The binder covers a patch of helix, strand and loop on the KH type-2 domain of GTPase Era from Syntrophus aciditrophicus, where hydrophobic side chains lie among lysines and arginines. The binder is a nanobody (VHH), and both chains are numbered sequentially, without an antibody scheme. All structures and effects on binding described here are computed, not measured.

Target sequence: THKEIPYSSAVVVDAFKEDEARNLIRISATINVEKESQKGIIIGKKGTMLKEIGTRARVDMEKFFATRIFLELFVRVRK

Starting binder: EVQLVESGGGLVKPGGSLRLSCAASGFTFSDYAMAWFRQAPGKEREFVSAILSFGSTYYADSVKGRFTISRDNAKNSLYLQMNSLRAEDTAVYYCAADSTGIYQVLEYGGAEYWGQGTLVTVSS

Each design is made from, and compared with, the working design, which is the best so far and initially the starting binder. Mutations carry forward only where stated.

## Design 1: position 54

With tyrosine in place of Phe54 in the binder's CDR2, predicted binding is essentially unchanged. Both rings rest against target Arg22, Arg26 and Phe70. Tyrosine gains a hydrogen bond to target Asp19 but loses contact with Leu24, changes that may offset each other.

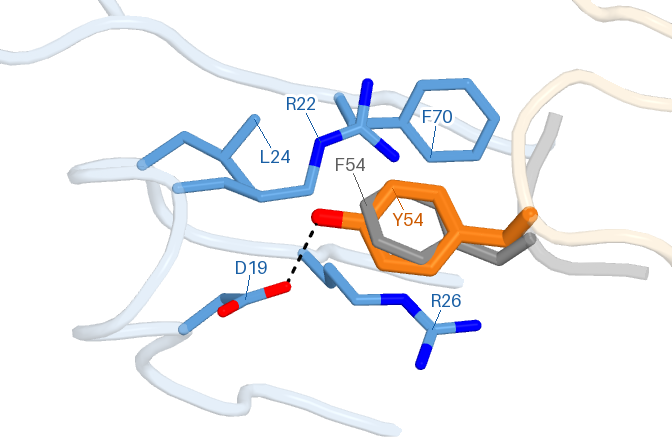
Tyrosine (orange) in place of Phe54 (gray), with target Asp19, Arg22, Leu24, Arg26 and Phe70 (blue). Only one of the repeated predictions is pictured each time, with dashes for its possible hydrogen bonds; the description keeps to bonds found in a majority of the models.

## Design 2: positions 52 and 54

Tyrosine in place of Leu52, together with tryptophan in place of Phe54, reduces predicted binding. Beforehand, Leu52 grazes target Glu72 and Phe54 occupies the patch around target Phe70. The variant cannot be placed reliably, so crowding by the larger rings is only a possibility, and neither mutation can be singled out.

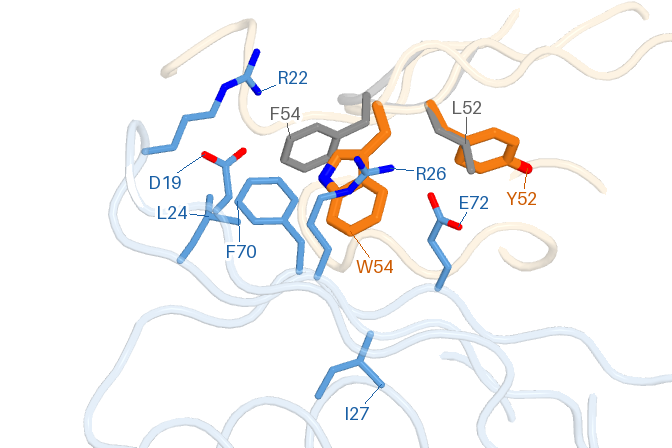
Tyrosine and tryptophan in place of Leu52 and Phe54, overlaid on the earlier pose, with target Arg26, Phe70 and Glu72.

## Design 3: position 110

Predicted binding is reduced by glutamate in place of Gly110 in CDR3. The glycine backbone forms hydrogen bonds with target Lys51 and the backbone of Lys46. An acid might seem suited to these lysines, but a side chain may disturb this close approach; the variant's pose is too uncertain to tell.

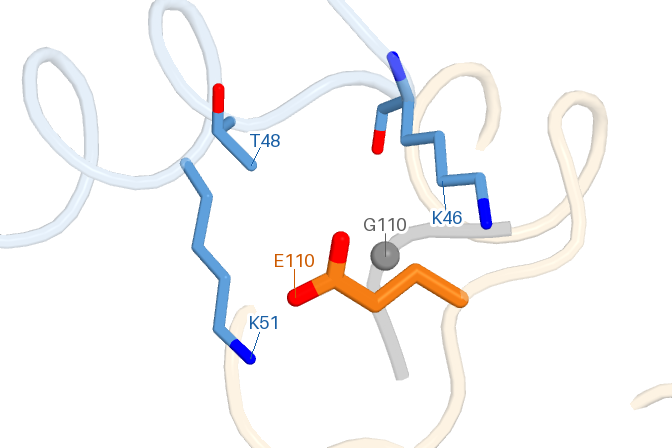
Glutamate in place of Gly110, with target Lys46, Thr48 and Lys51.

## Design 4: position 58

Leucine in place of Tyr58 in CDR2 reduces predicted binding. The tyrosine has no persistent contact with the target, and the variant yields no dependable pose, so contacts do not explain the result.

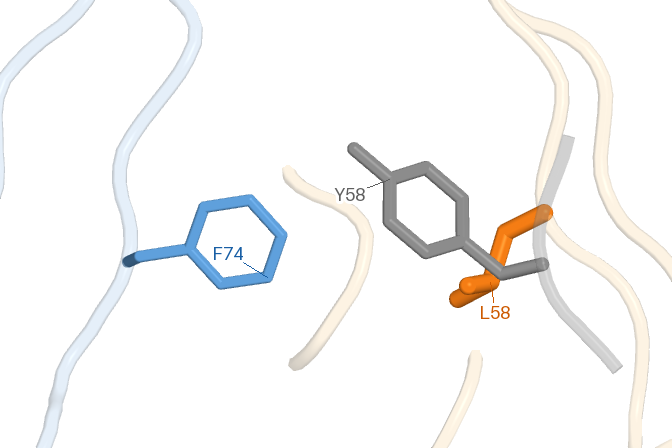
Leucine in place of Tyr58, with target Phe74.

## Design 5: positions 99 and 112

With arginine in place of Ser99 and aspartate in place of Glu112, both in CDR3, predicted binding is greatly improved. Ser99 has no stable target contact, whereas arginine lies against target Arg58, despite the like charges of Arg58 and Arg68. The shorter Asp112 keeps glutamate's salt bridge to target Lys51 without its packing. The new arginine contact may outweigh the repulsion, but the two contributions are not separated here. Both mutations enter the working design.

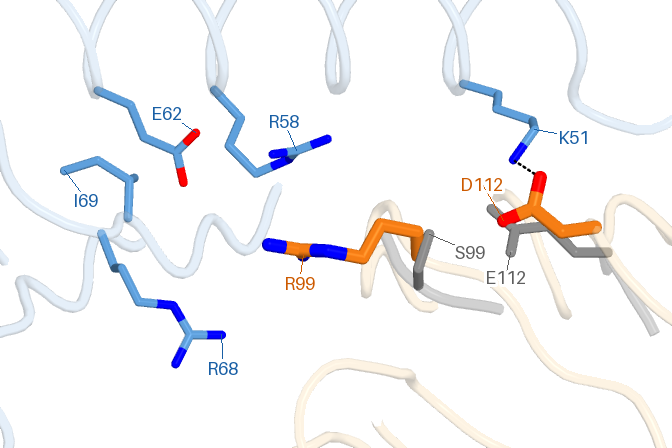
Arginine and aspartate in place of Ser99 and Glu112, with target Lys51, Arg58 and Arg68.

## Design 6: position 54

Arginine in place of Phe54 leaves predicted binding reduced. It retains contact with target Arg26 and Phe70 but loses Leu24. A flexible cation probably suits this partly hydrophobic, partly basic patch less well than a neutral ring does.

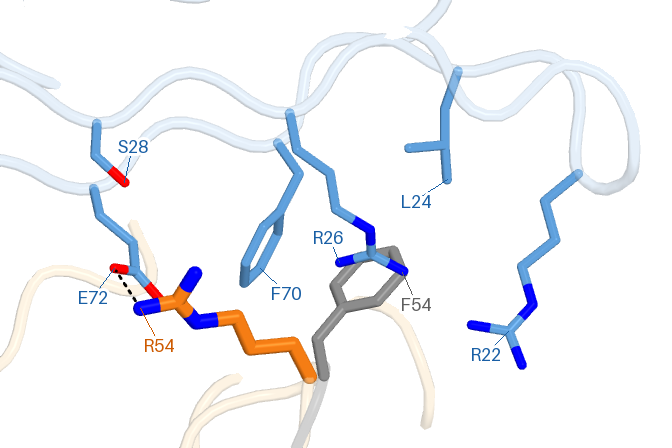
Arginine in place of Phe54, with target Leu24, Arg26 and Phe70.

## Design 7: position 108

With leucine in place of Tyr108 in CDR3, predicted binding is sharply reduced. Tyrosine spans target Ile43 and Lys46, while leucine reaches only Lys46. Binder Gly110 also loses its backbone hydrogen bond to Lys46, and binder Arg99 is no longer near target Arg68. The ring may both cover Ile43 and help position the loop.

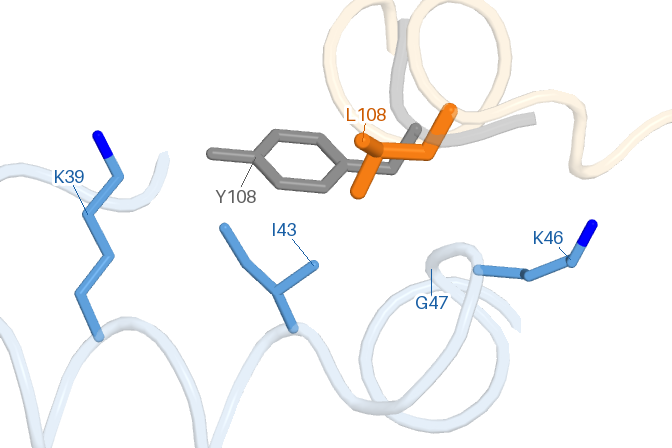
Leucine in place of Tyr108, with target Ile43 and Lys46.

## Design 8: position 101

Asparagine in place of Gly101 in CDR3 improves predicted binding. Glycine skims target Leu71, and asparagine skims both Leu71 and Glu72 on the same strand. Such light contacts do not clearly account for the gain. Asn101 joins the working design.

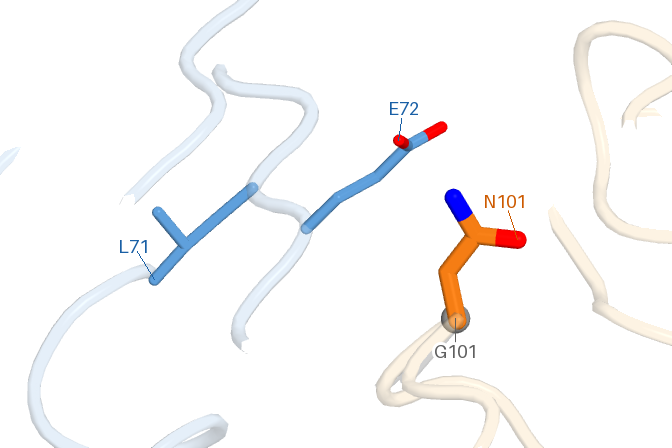
Asparagine in place of Gly101, with target Leu71 and Glu72.

## Design 9: position 98

Tyrosine in place of Asp98 in CDR3 greatly reduces predicted binding. Aspartate forms a salt bridge with Lys51 on a target helix, which a neutral ring cannot reproduce. Lost charge or added bulk could be responsible, as the variant has no trustworthy pose to distinguish them.

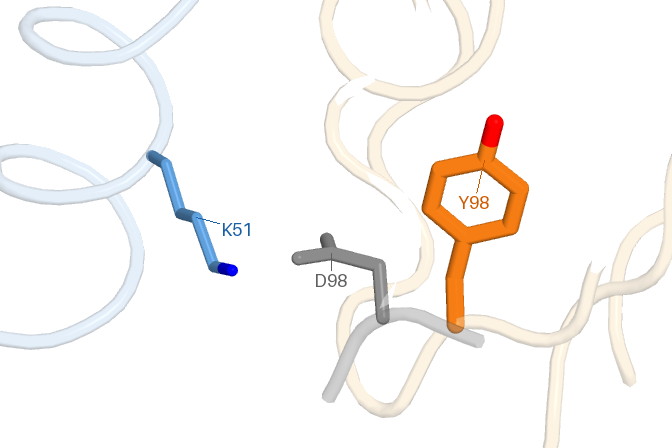
Tyrosine in place of Asp98, with target Lys51.

## Design 10: position 53

With valine in place of Ser53 in CDR2, predicted binding is improved. Serine hardly reaches target Phe70, whereas valine packs against it, plausibly because its branched hydrocarbon complements the ring. Binder Asn101 also gains a hydrogen bond to target Glu72. Val53 is carried forward.

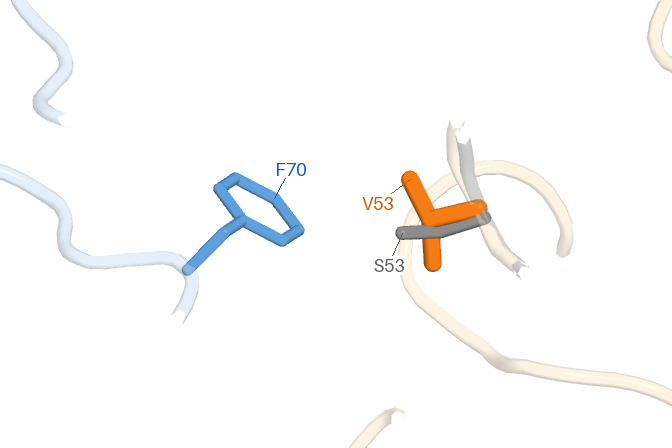
Valine in place of Ser53, with target Phe70.

## Design 11: position 99

Aspartate in place of Arg99 reduces predicted binding. It removes the like-charge pairing with target Arg58 and forms a salt bridge to target Lys51, but gives up the packing on Arg58. That packing may be worth more than another acid at a lysine already paired with binder Asp98 and Asp112.

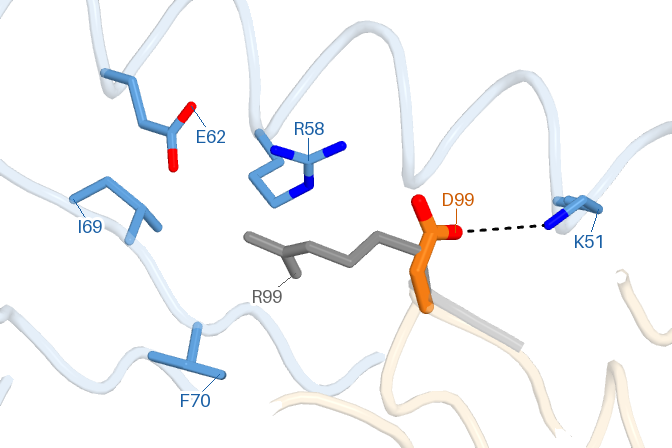
Aspartate in place of Arg99, with target Lys51 and Arg58.

## Design 12: position 102

For methionine in place of Ile102 in CDR3, predicted binding is reduced. Isoleucine sits against target Leu50 and Leu73, between helix and strand. Methionine keeps Leu73 and reaches Gly54 and Leu71 but leaves Leu50, suggesting that the compact, branched shape fits better.

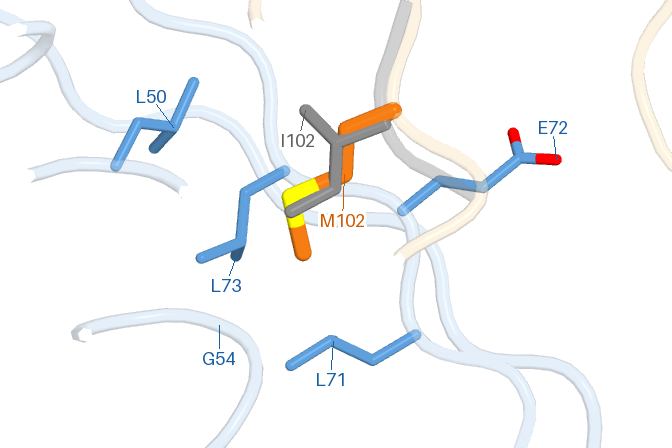
Methionine in place of Ile102, with target Leu50, Gly54, Leu71 and Leu73.

## Design 13: position 54

Tyrosine in place of Phe54, made in the current working design, strongly reduces predicted binding. Phenylalanine now contacts target Arg26 and Phe70; tyrosine keeps both and adds Leu24, without the Asp19 hydrogen bond of design 1. These contacts do not explain so large a loss. The contrast with design 1 shows that a mutation's predicted effect can depend on the surrounding sequence.

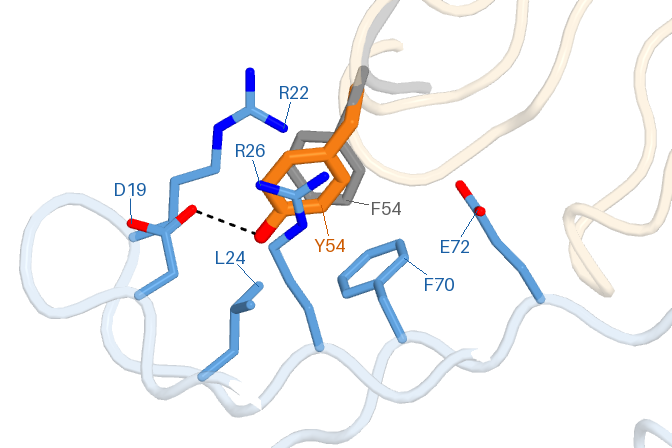
Tyrosine in place of Phe54, with target Asp19, Leu24, Arg26 and Phe70.

## Design 14: positions 98 and 99

With asparagine in place of Asp98 and leucine in place of Arg99, predicted binding is greatly reduced. The salt bridge from position 98 to target Lys51 gives way to a glancing contact. Leu99 loses target Arg58 and finds no consistent partner. Either loss, or both, could be responsible.

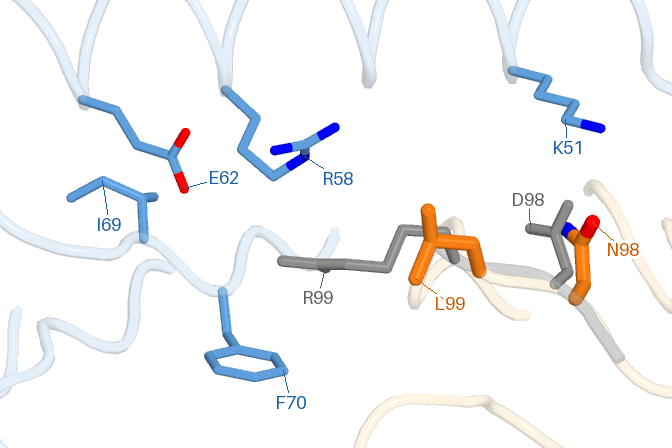
Asparagine and leucine in place of Asp98 and Arg99, with target Lys51 and Arg58.

## Design 15: positions 54 and 99

Glutamine in place of Phe54 and isoleucine in place of Arg99 together reduce predicted binding substantially. Gln54 keeps target Phe70, leaves Arg26 and forms a hydrogen bond with Glu72, while binder Asn101 loses its own bond to that glutamate. Ile99 loses target Arg58 and only brushes Lys51. The new bond apparently cannot offset the combined losses.

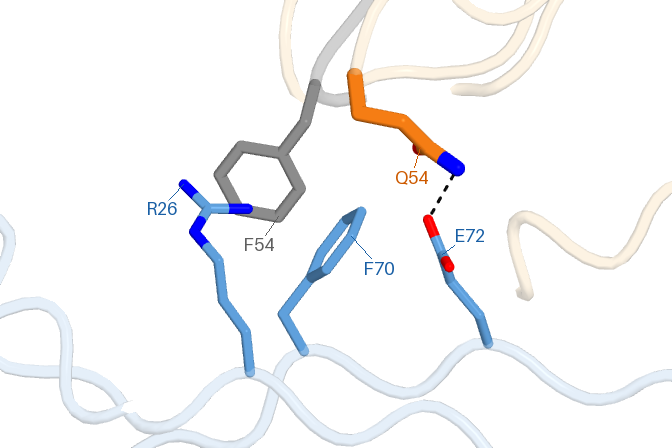
Glutamine in place of Phe54, with target Arg26, Phe70 and Glu72.

## Design 16: position 100

Valine in place of Thr100 in CDR3 reduces predicted binding. The two are similar in shape and both lie against target Lys51. Threonine's hydroxyl may suit the charged surroundings better than a methyl group, but the contacts show no cause.

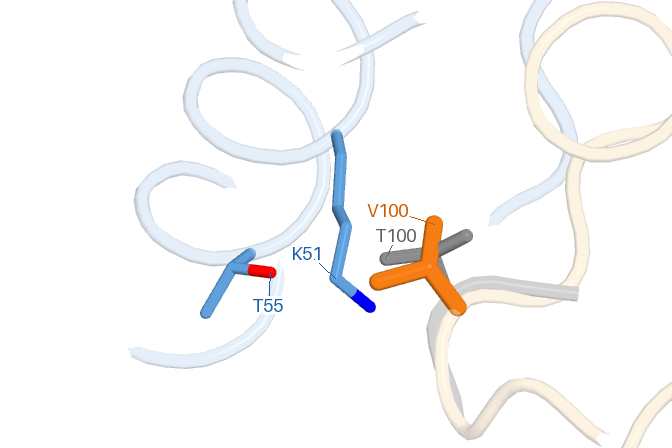
Valine in place of Thr100, with target Lys51 and Thr55.

## Design 17: positions 54 and 108

With arginine in place of Phe54 and glycine in place of Tyr108, predicted binding is sharply reduced. Arg54 keeps target Arg26 and Phe70 but brings a like charge beside Arg26. Gly108 gives up target Ile43 and merely grazes Lys46 and Gly47. Binder Asn101 also loses its hydrogen bond to target Glu72. Repulsion and lost contacts may both contribute.

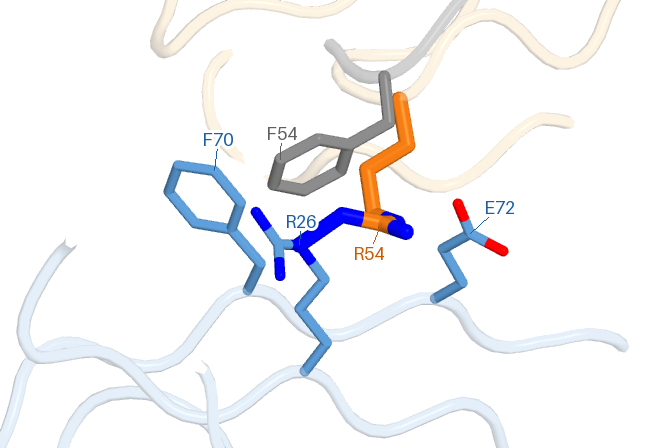
Arginine in place of Phe54, with target Arg26, Phe70 and Glu72.

## Design 18: positions 31 and 108

Proline in place of Asp31 in CDR1, combined with arginine in place of Tyr108, greatly reduces predicted binding. Position 31 trades a salt bridge with target Arg68 for contact with Phe70. Arg108 keeps target Ile43 and adds Lys46, itself positively charged. Binder Leu52 now rests against target Glu72, while binder Asn101 loses its hydrogen bond there. The added packing seems insufficient to replace the polar interactions and the ring, though neither mutation is tested alone.

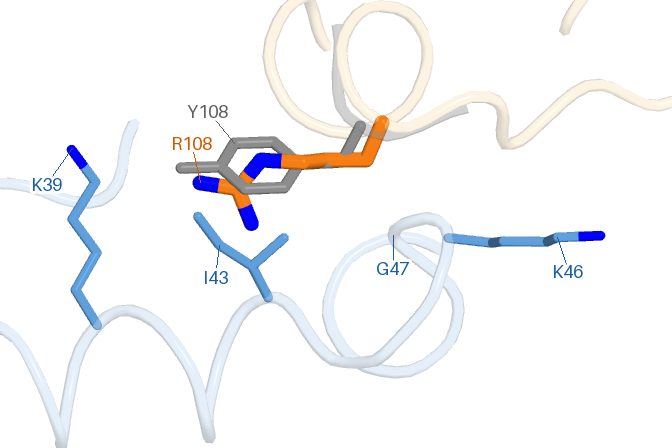
Arginine in place of Tyr108, with target Ile43 and Lys46.

## Design 19: position 102

With phenylalanine in place of Ile102, predicted binding is strongly reduced. The ring retains target Leu50 and Leu73 and adds Gly54, Leu71 and Glu72. As with methionine, a wider reach brings no benefit, which suggests limited room between helix and strand.

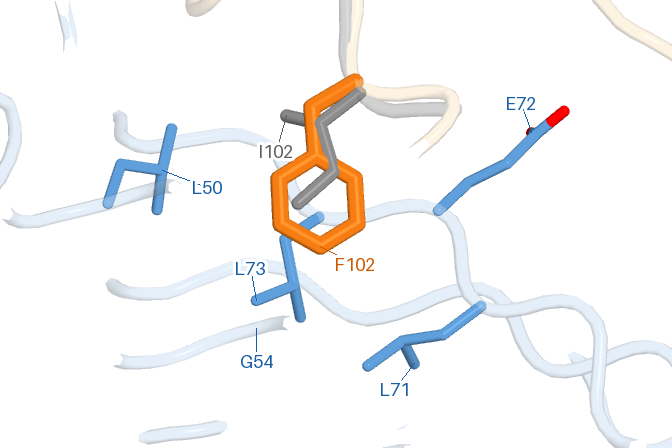
Phenylalanine in place of Ile102, with target Leu50, Gly54, Leu71, Glu72 and Leu73.

## What the predictions favor

Design 10 is the best overall, with Val53, Arg99, Asn101 and Asp112 distinguishing it from the starting binder. Its predicted binding is greatly improved over the start, and its interface is modelled with confidence.

Final binder: EVQLVESGGGLVKPGGSLRLSCAASGFTFSDYAMAWFRQAPGKEREFVSAILVFGSTYYADSVKGRFTISRDNAKNSLYLQMNSLRAEDTAVYYCAADRTNIYQVLEYGGADYWGQGTLVTVSS

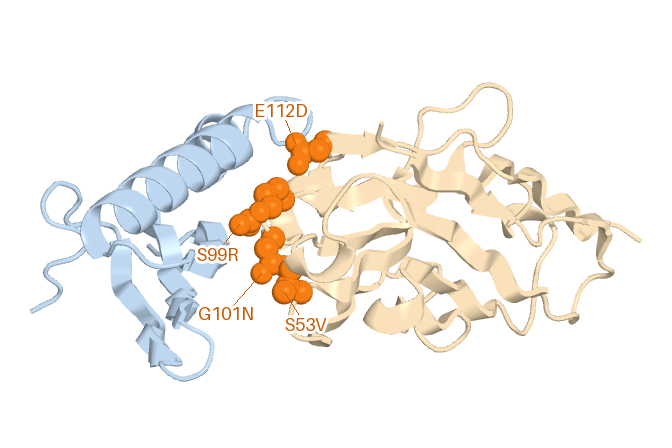
The final complex, with the target pale blue, the binder pale orange and side chains that differ from the start as orange spheres.

The predictions favor a binder whose CDR3 spans the target's helical and strand surfaces. Binder Ile102 and Val105 cover target Leu50, Tyr108 covers target Ile43, and Asn101 and Gln104 form hydrogen bonds with target Glu72 and the Val75 backbone, respectively. Around target Lys51, the preferred binder has acids at 98 and 112 and threonine at 100, while glycine at 110 bonds to the target's Lys46 backbone. In CDR2, hydrophobic Val53 and Phe54 share target Phe70, and in CDR1, Asp31 pairs with target Arg68.

Charge matching alone is an incomplete guide, since arginine at binder position 99 is favored over aspartate despite lying beside target Arg58. The predictions argue against longer or bulkier side chains at 102, replacing the rings at 54, 58 or 108, removing the acid at 98, and placing valine at 100 or glutamate at 110.